# Reading a nanobody interface on a DUF982 protein

The starting design is a 118-residue nanobody, and the model cannot place it on its target, a DUF982 domain-containing protein, with any confidence. Every structure and binding outcome here is computed, with no measured affinity behind it.

Target: MENGPDKGFQQPVVISLDQGGEPIAVRNTRQATDLLLTQWPARRGPRHRDAVDACLKVLDGHRSTVDARNAFIEAAEEAGILVGESAH

Starting nanobody: QVQLVETGGGLVQPGGSLKLSCAASGSGLRILGMGWYRQAPGKQRELVATMLYAGSIVSEDSVKGRFTISRDNAKNTVYLQMNSLKPEDTAVYYCNAQILEDLVEDYWGQGTQVTVSS

This is the structural model for those sequences.
Amino acid sequence: MENGPDKGFQQPVVISLDQGGEPIAVRNTRQATDLLLTQWPARRGPRHRDAVDACLKVLDGHRSTVDARNAFIEAAEEAGILVGESAH
Amino acid sequence: QVQLVETGGGLVQPGGSLKLSCAASGSGLRILGMGWYRQAPGKQRELVATMLYAGSIVSEDSVKGRFTISRDNAKNTVYLQMNSLKPEDTAVYYCNAQILEDLVEDYWGQGTQVTVSS
Repeated sequence: MENGPDKGFQQPVVISLDQGGEPIAVRNTRQATDLLLTQWPARRGPRHRDAVDACLKVLDGHRSTVDARNAFIEAAEEAGILVGESAH
Repeated sequence: QVQLVETGGGLVQPGGSLKLSCAASGSGLRILGMGWYRQAPGKQRELVATMLYAGSIVSEDSVKGRFTISRDNAKNTVYLQMNSLKPEDTAVYYCNAQILEDLVEDYWGQGTQVTVSS
């Protein structure tokens, strides 16, 4: 029932929480959710809210990992921490 | 409208145990996570442990193996079992709830004092 490809992102999203810090490859919705809720920069805008909502819906089995990945990218851009997206 | 009610703090000897409880009350809550932070005198508030909506737990390394976070979703309540307490655990412990509203909002309890002293 809930065994689709939504456990992992089709391609990692790379972020850097601190300037000069080690990049983090975010590979799945659970990892993204943990980062959004516990390690995100102090400012939280509407893209952060949308990403949290999308990620939780994926974890509940109501949305695809593609949706969560796209929302996470937008949140990372909003926060200024997006480094890049990897092929694969 | 969100109220966090904390209980369980107190004075305990080193090696002792305490269990903190925090209940969130309010209508229509979409709780994203609940957990505990602490602030010692002259220090910044720091994360102790939090349990996220899907059950993931994030905690400080210094408390791993000694503190256990758990929850009762029917009561919107989170618990922190603190064992093997040390003087350096002395702090005001604050309950935190992250709630999904127009933005992701943090709510805080008033804090409960935990003192570990001979």

Numbering runs sequentially along each chain, with no antibody scheme. Each mutant is compared with the parent, meaning the best design up to that point, and replacements are always in the nanobody.

## The CDR loops

The first mutant is Y53->W in CDR2, where the tyrosine has no contacts we can trust. The replacement appears to impair predicted binding. The tryptophan version has no reliable placement either, so there is no structural explanation to offer.

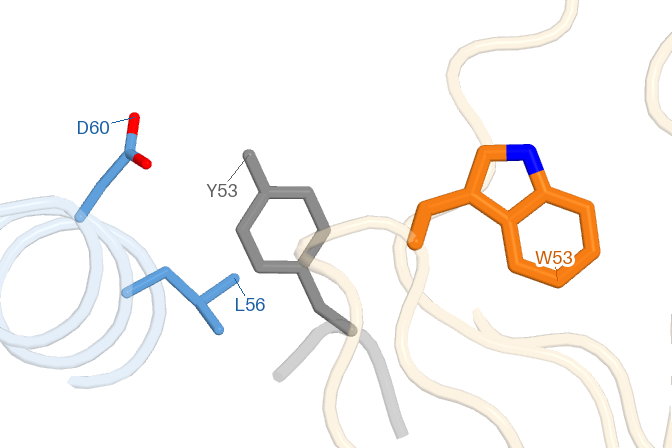
Y53->W beside target L56 and D60, with the old side chain in gray, the new one in orange and target residues in blue. Throughout, dashed lines are the polar contacts of just the one model drawn; the text counts only contacts that most of the models share.

L103->G removes a CDR3 side chain whose partners are likewise unknown. This mutant is predicted to bind less tightly than the parent. Glycine loosens a loop, but with the placement still uncertain, the contacts cannot tell us whether that matters.

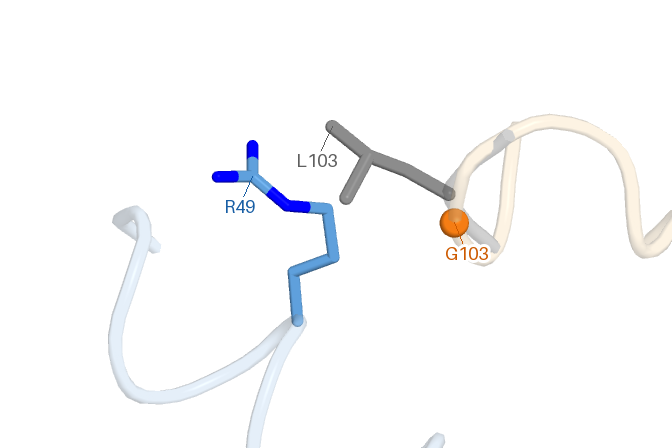
L103->G near target R49, with the old binder laid onto the new pose.

L32->K + L52->V + L103->V changes one leucine in each CDR, none with an established contact. Predicted affinity drops. The complex remains unresolved, and the loss cannot be assigned to any one replacement.

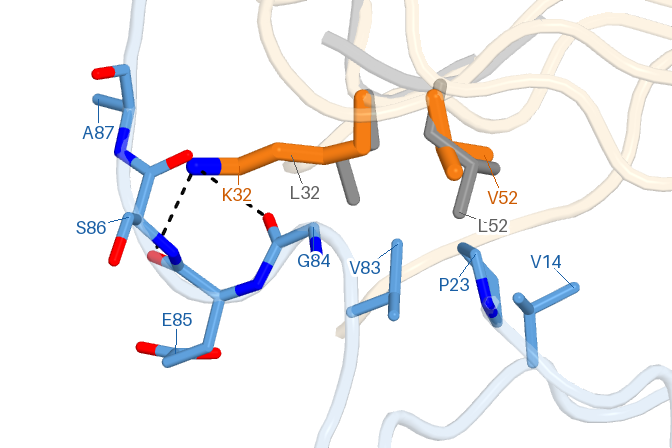
L32->K and L52->V with target V14, P23 and V83 through A87, the old binder laid onto the new pose.

A54->T adds a hydroxyl and a methyl to a CDR2 alanine with no known partner. It appears to improve binding in the model, and this mutant becomes the parent. The nanobody now sits confidently on a helical face of the target. T54 lies against target R30 and T33, makes a backbone hydrogen bond with that arginine and hydrogen-bonds to target D34. Threonine probably suits the spot because it can both fill a little space and donate a hydrogen bond to a carboxylate.

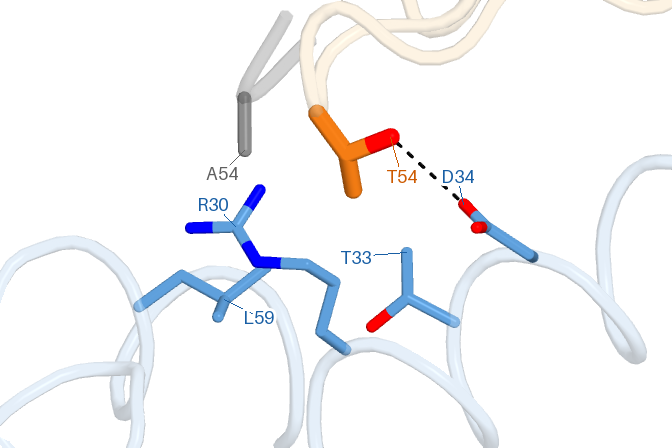
A54->T among target R30, T33, D34 and L59.

## CDR3 and CDR2 on the target helices

L100->A shortens a CDR3 leucine that rests on target R49 and D53. The mutant is expected to bind less tightly than the parent. Its placement becomes uncertain, which suggests the leucine's bulk matters. Even charged residues have carbon stems that a leucine can lean on.

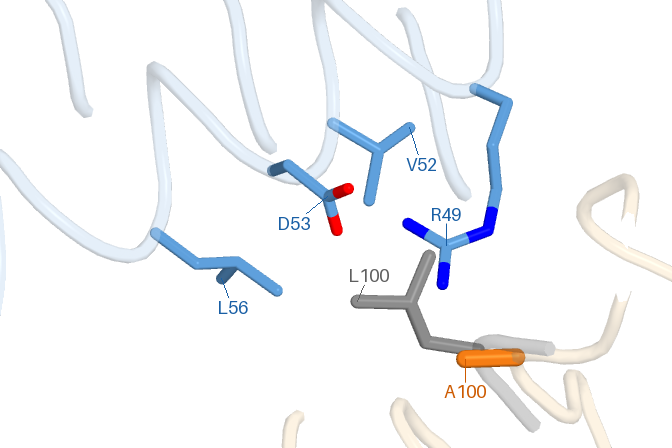
L100->A with target R49, V52, D53 and L56.

D102->L replaces a CDR3 aspartate that only grazes target R49. Predicted affinity is neither gained nor lost, and the parent stays. Leucine makes the same marginal contact, so the negative charge was probably contributing little.

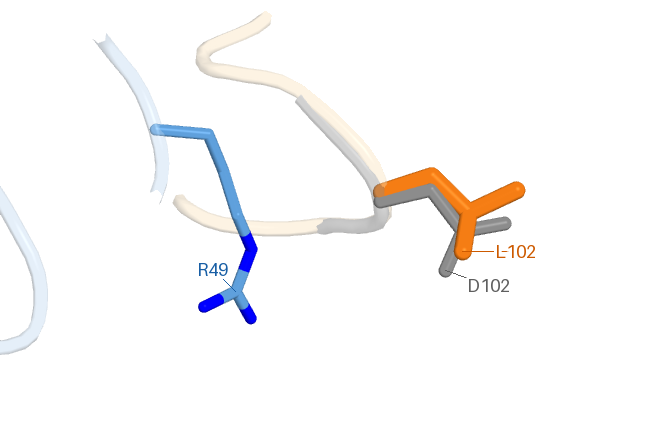
D102->L near target R49.

L52->R puts a charge in place of a CDR2 leucine nestled against target D34, L37 and T38. It appears to impair predicted binding severely. The model can no longer settle on a binding mode. Although target D34 offers an opposite charge, a long, strongly hydrated arginine probably cannot reproduce the leucine's close fit.

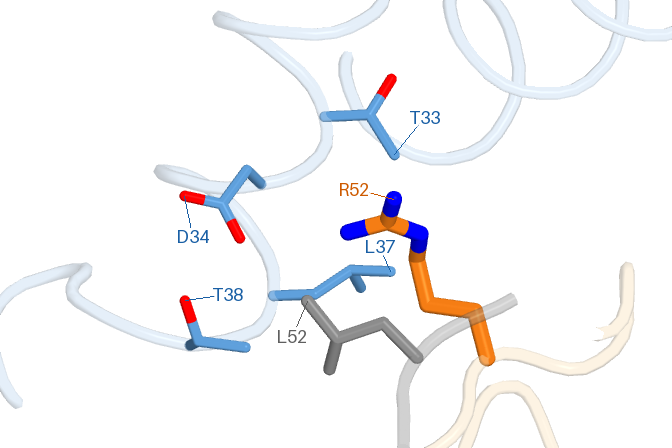
L52->R with target T33, D34, L37 and T38.

V104->E changes a CDR3 valine that sits against target H48 and V52. This mutant is predicted to bind far less tightly. No dependable pose survives. The likely problem is pushing a carboxylate into a nonpolar contact, a cost that nearby target arginines do not seem to repay.

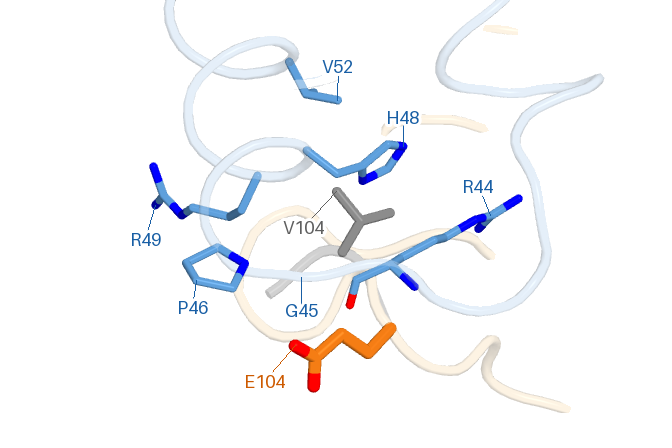
V104->E laid onto the earlier design's pose, with target R44, G45, P46, H48, R49 and V52.

S56->G removes a CDR2 serine that hydrogen-bonds to target D34. Computed affinity falls. Glycine keeps no stable contact, and elsewhere nanobody L32 loses target L56 while nanobody L100 loses target D53. The serine's bond may therefore help hold the whole nanobody in register.

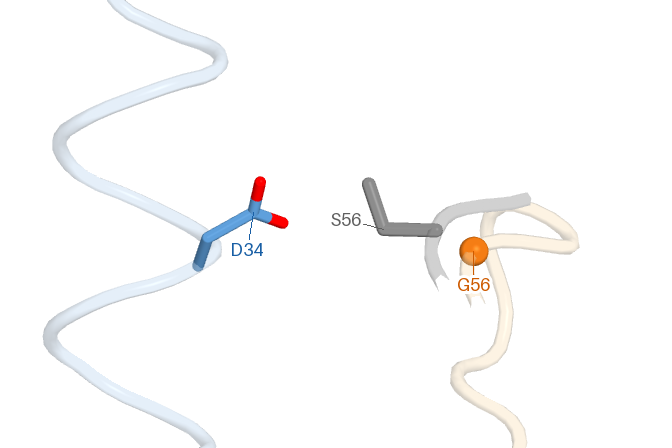
S56->G beside target D34.

Y53->W is now made in the T54 parent, where the tyrosine lies on target L56 and hydrogen-bonds to target D60. It appears to impair modelled binding sharply. The placement becomes unreliable. Tryptophan is still aromatic, but it is bulkier and lacks the hydroxyl, so it probably cannot satisfy both partners.

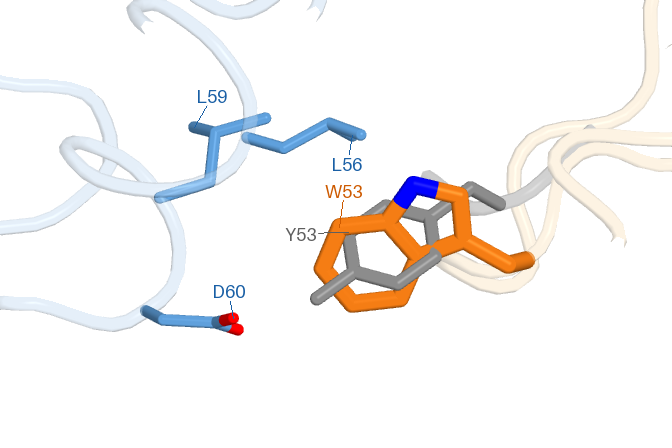
Y53->W with target L56, L59 and D60.

V104->T returns to the valine on target H48 and V52, exchanging one methyl for a hydroxyl. The mutant is expected to bind much less tightly than the parent. Again the model loses confidence in the complex. The two side chains have nearly the same shape, so polarity is the likely cause.

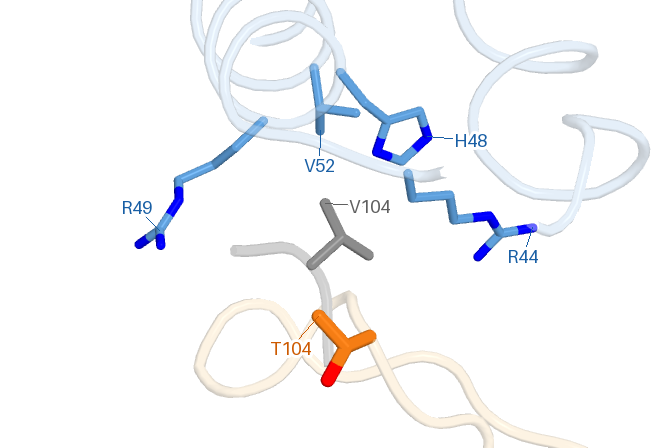
V104->T with target R44, H48, R49 and V52.

T54->V makes the opposite exchange, at the threonine that touches target R30 and T33 and hydrogen-bonds to target D34. Predicted affinity declines, and the pose is no longer well defined. Valine keeps the branched shape but has no side-chain donor for the aspartate. Together with the original alanine, this points to the hydroxyl as the useful feature.

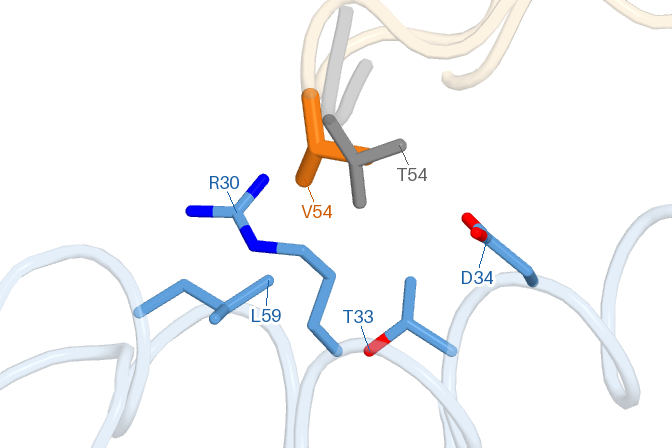
T54->V laid onto the earlier design's pose, with target R30, T33, D34 and L59.

D106->W replaces a CDR3 aspartate that forms a salt bridge with target R44. It appears to have essentially no effect on predicted binding, and is not carried forward. Tryptophan only brushes the arginine. An exposed salt bridge competes with water, which may be why this one can go at so little cost.

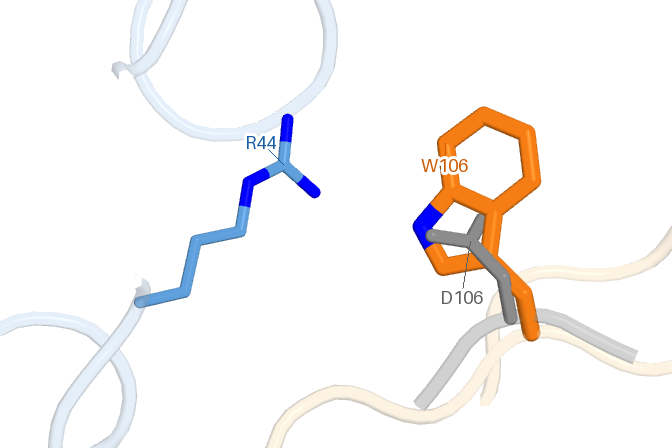
D106->W beside target R44.

## CDR1 and the neighbouring CDR2 contact

L32->V shortens a CDR1 leucine that touches target L37, V52 and L56. This mutant is predicted to bind more tightly and becomes the parent. Valine keeps both target leucines but no longer reaches target V52. The contacts alone don't explain the gain, though a compact hydrophobic side chain may fit with less strain.

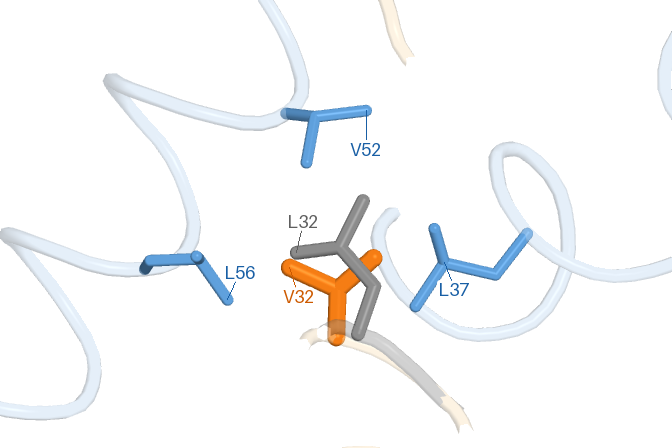
L32->V among target L37, V52 and L56.

T54->D puts an acid at the threonine that contacts target R30, T33 and D34. A great deal of predicted affinity is lost. The aspartate forms a salt bridge with target R30, and nanobody Q98 gains contact with target L37, but the hydrogen bond to target D34 disappears. Nanobody L52 also loses target T38, and nanobody Y53 loses its bond to target D60. Replacing a donor with a negative charge beside target D34 probably displaces CDR2.

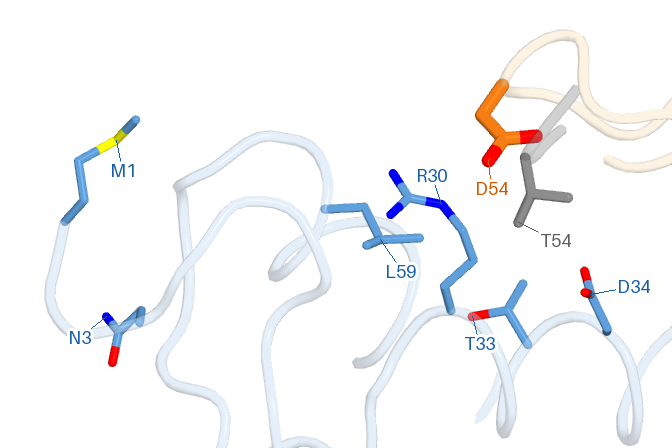
T54->D with target M1, N3, R30, T33, D34 and L59.

## CDR3 around target R49

E101->G removes the side chain from a CDR3 residue whose link to target R49 is a backbone hydrogen bond. It appears to improve predicted binding and is carried forward. Glycine keeps that same bond, so no new contact accounts for the gain. The loop may adopt its bound shape more easily, or benefit from shedding a charge.

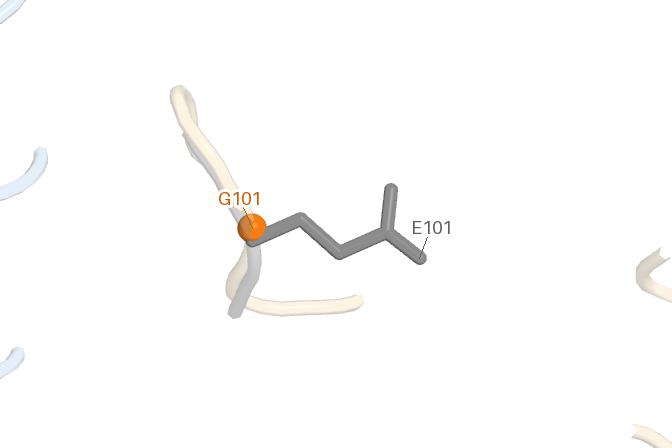
E101->G, with no target residue close enough to be drawn.

V104->A trims the valine, which in this parent contacts target H48, R49 and V52. The mutant is computed to bind far less tightly. Alanine only skims target R44, H48 and R49, and over in CDR2, Y53 stops leaning on target D60 and T54 on target R30. Being nonpolar is apparently not enough here: the side chain also has to reach target V52.

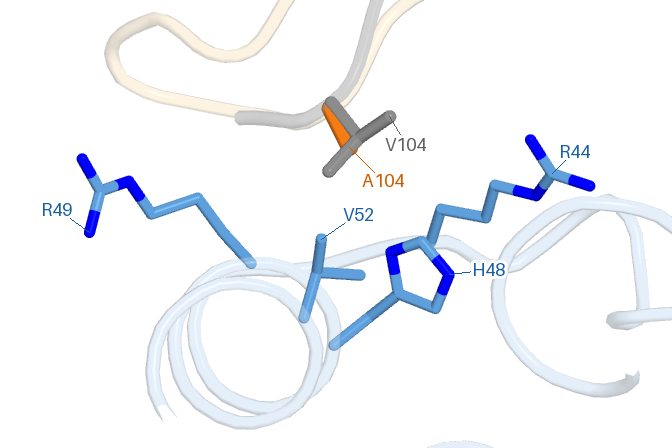
V104->A with target R44, H48, R49 and V52.

Q98->A + D102->E + L103->M changes three CDR3 residues. In the parent, Q98 hydrogen-bonds to target R44 and the backbone of target L37, D102 grazes target R49, and L103 rests on target G45 and P46. Predicted affinity rises, and the combination is kept.

A98 has no persistent contact, while E102 and M103 only brush target R49. In CDR2, Y53 gains packing against target L59 and T54 against target D34. Meanwhile Y53 gives up packing against target D60, though it hydrogen-bonds there, and V104 loses target R49. Releasing some CDR3 contacts may let CDR2 settle better, but no single replacement can take the credit.

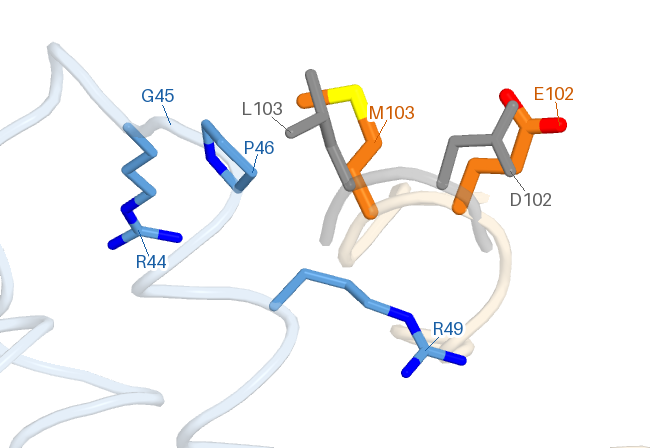
L103->M and D102->E with target R44, G45, P46 and R49.

## The assembled interface

That mutant is the best design overall, carrying L32->V + A54->T + Q98->A + E101->G + D102->E + L103->M. It has a confidently modelled interface and is predicted to bind far better than the start.

Final nanobody: QVQLVETGGGLVQPGGSLKLSCAASGSGLRIVGMGWYRQAPGKQRELVATMLYTGSIVSEDSVKGRFTISRDNAKNTVYLQMNSLKPEDTAVYYCNAAILGEMVEDYWGQGTQVTVSS

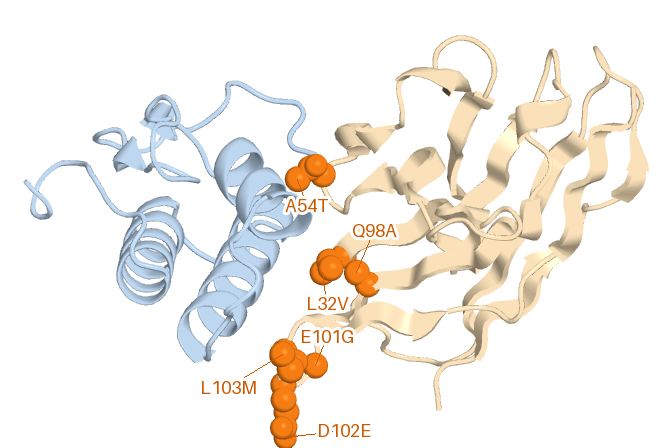
The whole final complex, with the target in pale blue, the binder in pale orange and side chains that differ from the start as orange spheres.

## What this target wants from a binder

In CDR2, the predictions favor hydroxyl groups facing the target's aspartates: T54 and S56 for target D34, and Y53 for target D60, with its ring on target L56 and L59.

They also favor well-sized aliphatic side chains along the helices. V32 meets target L37 and L56, and L52 meets target D34, L37 and T38. L100 covers target R49, V52 and D53, while V104 fits against target H48 and V52. Position 104 looks especially demanding, since charged, polar and smaller replacements all carry large predicted losses.

At 101, the backbone bond to target R49 needs no side chain, and glycine is preferred to glutamate. Positions 102 and 106 look tolerant. The nanobody's own R30 forms a salt bridge with target D53 while lying near the like charge of target R49, but its value is untested.

The predictions argue against charge at 52, 54 or 104, tryptophan at 53, shrinking 100 or 104 to alanine, and removing the hydroxyl at 54 or 56. On this surface, they favor keeping the close packing and the hydrogen bonds to the aspartates over trading them for a salt bridge.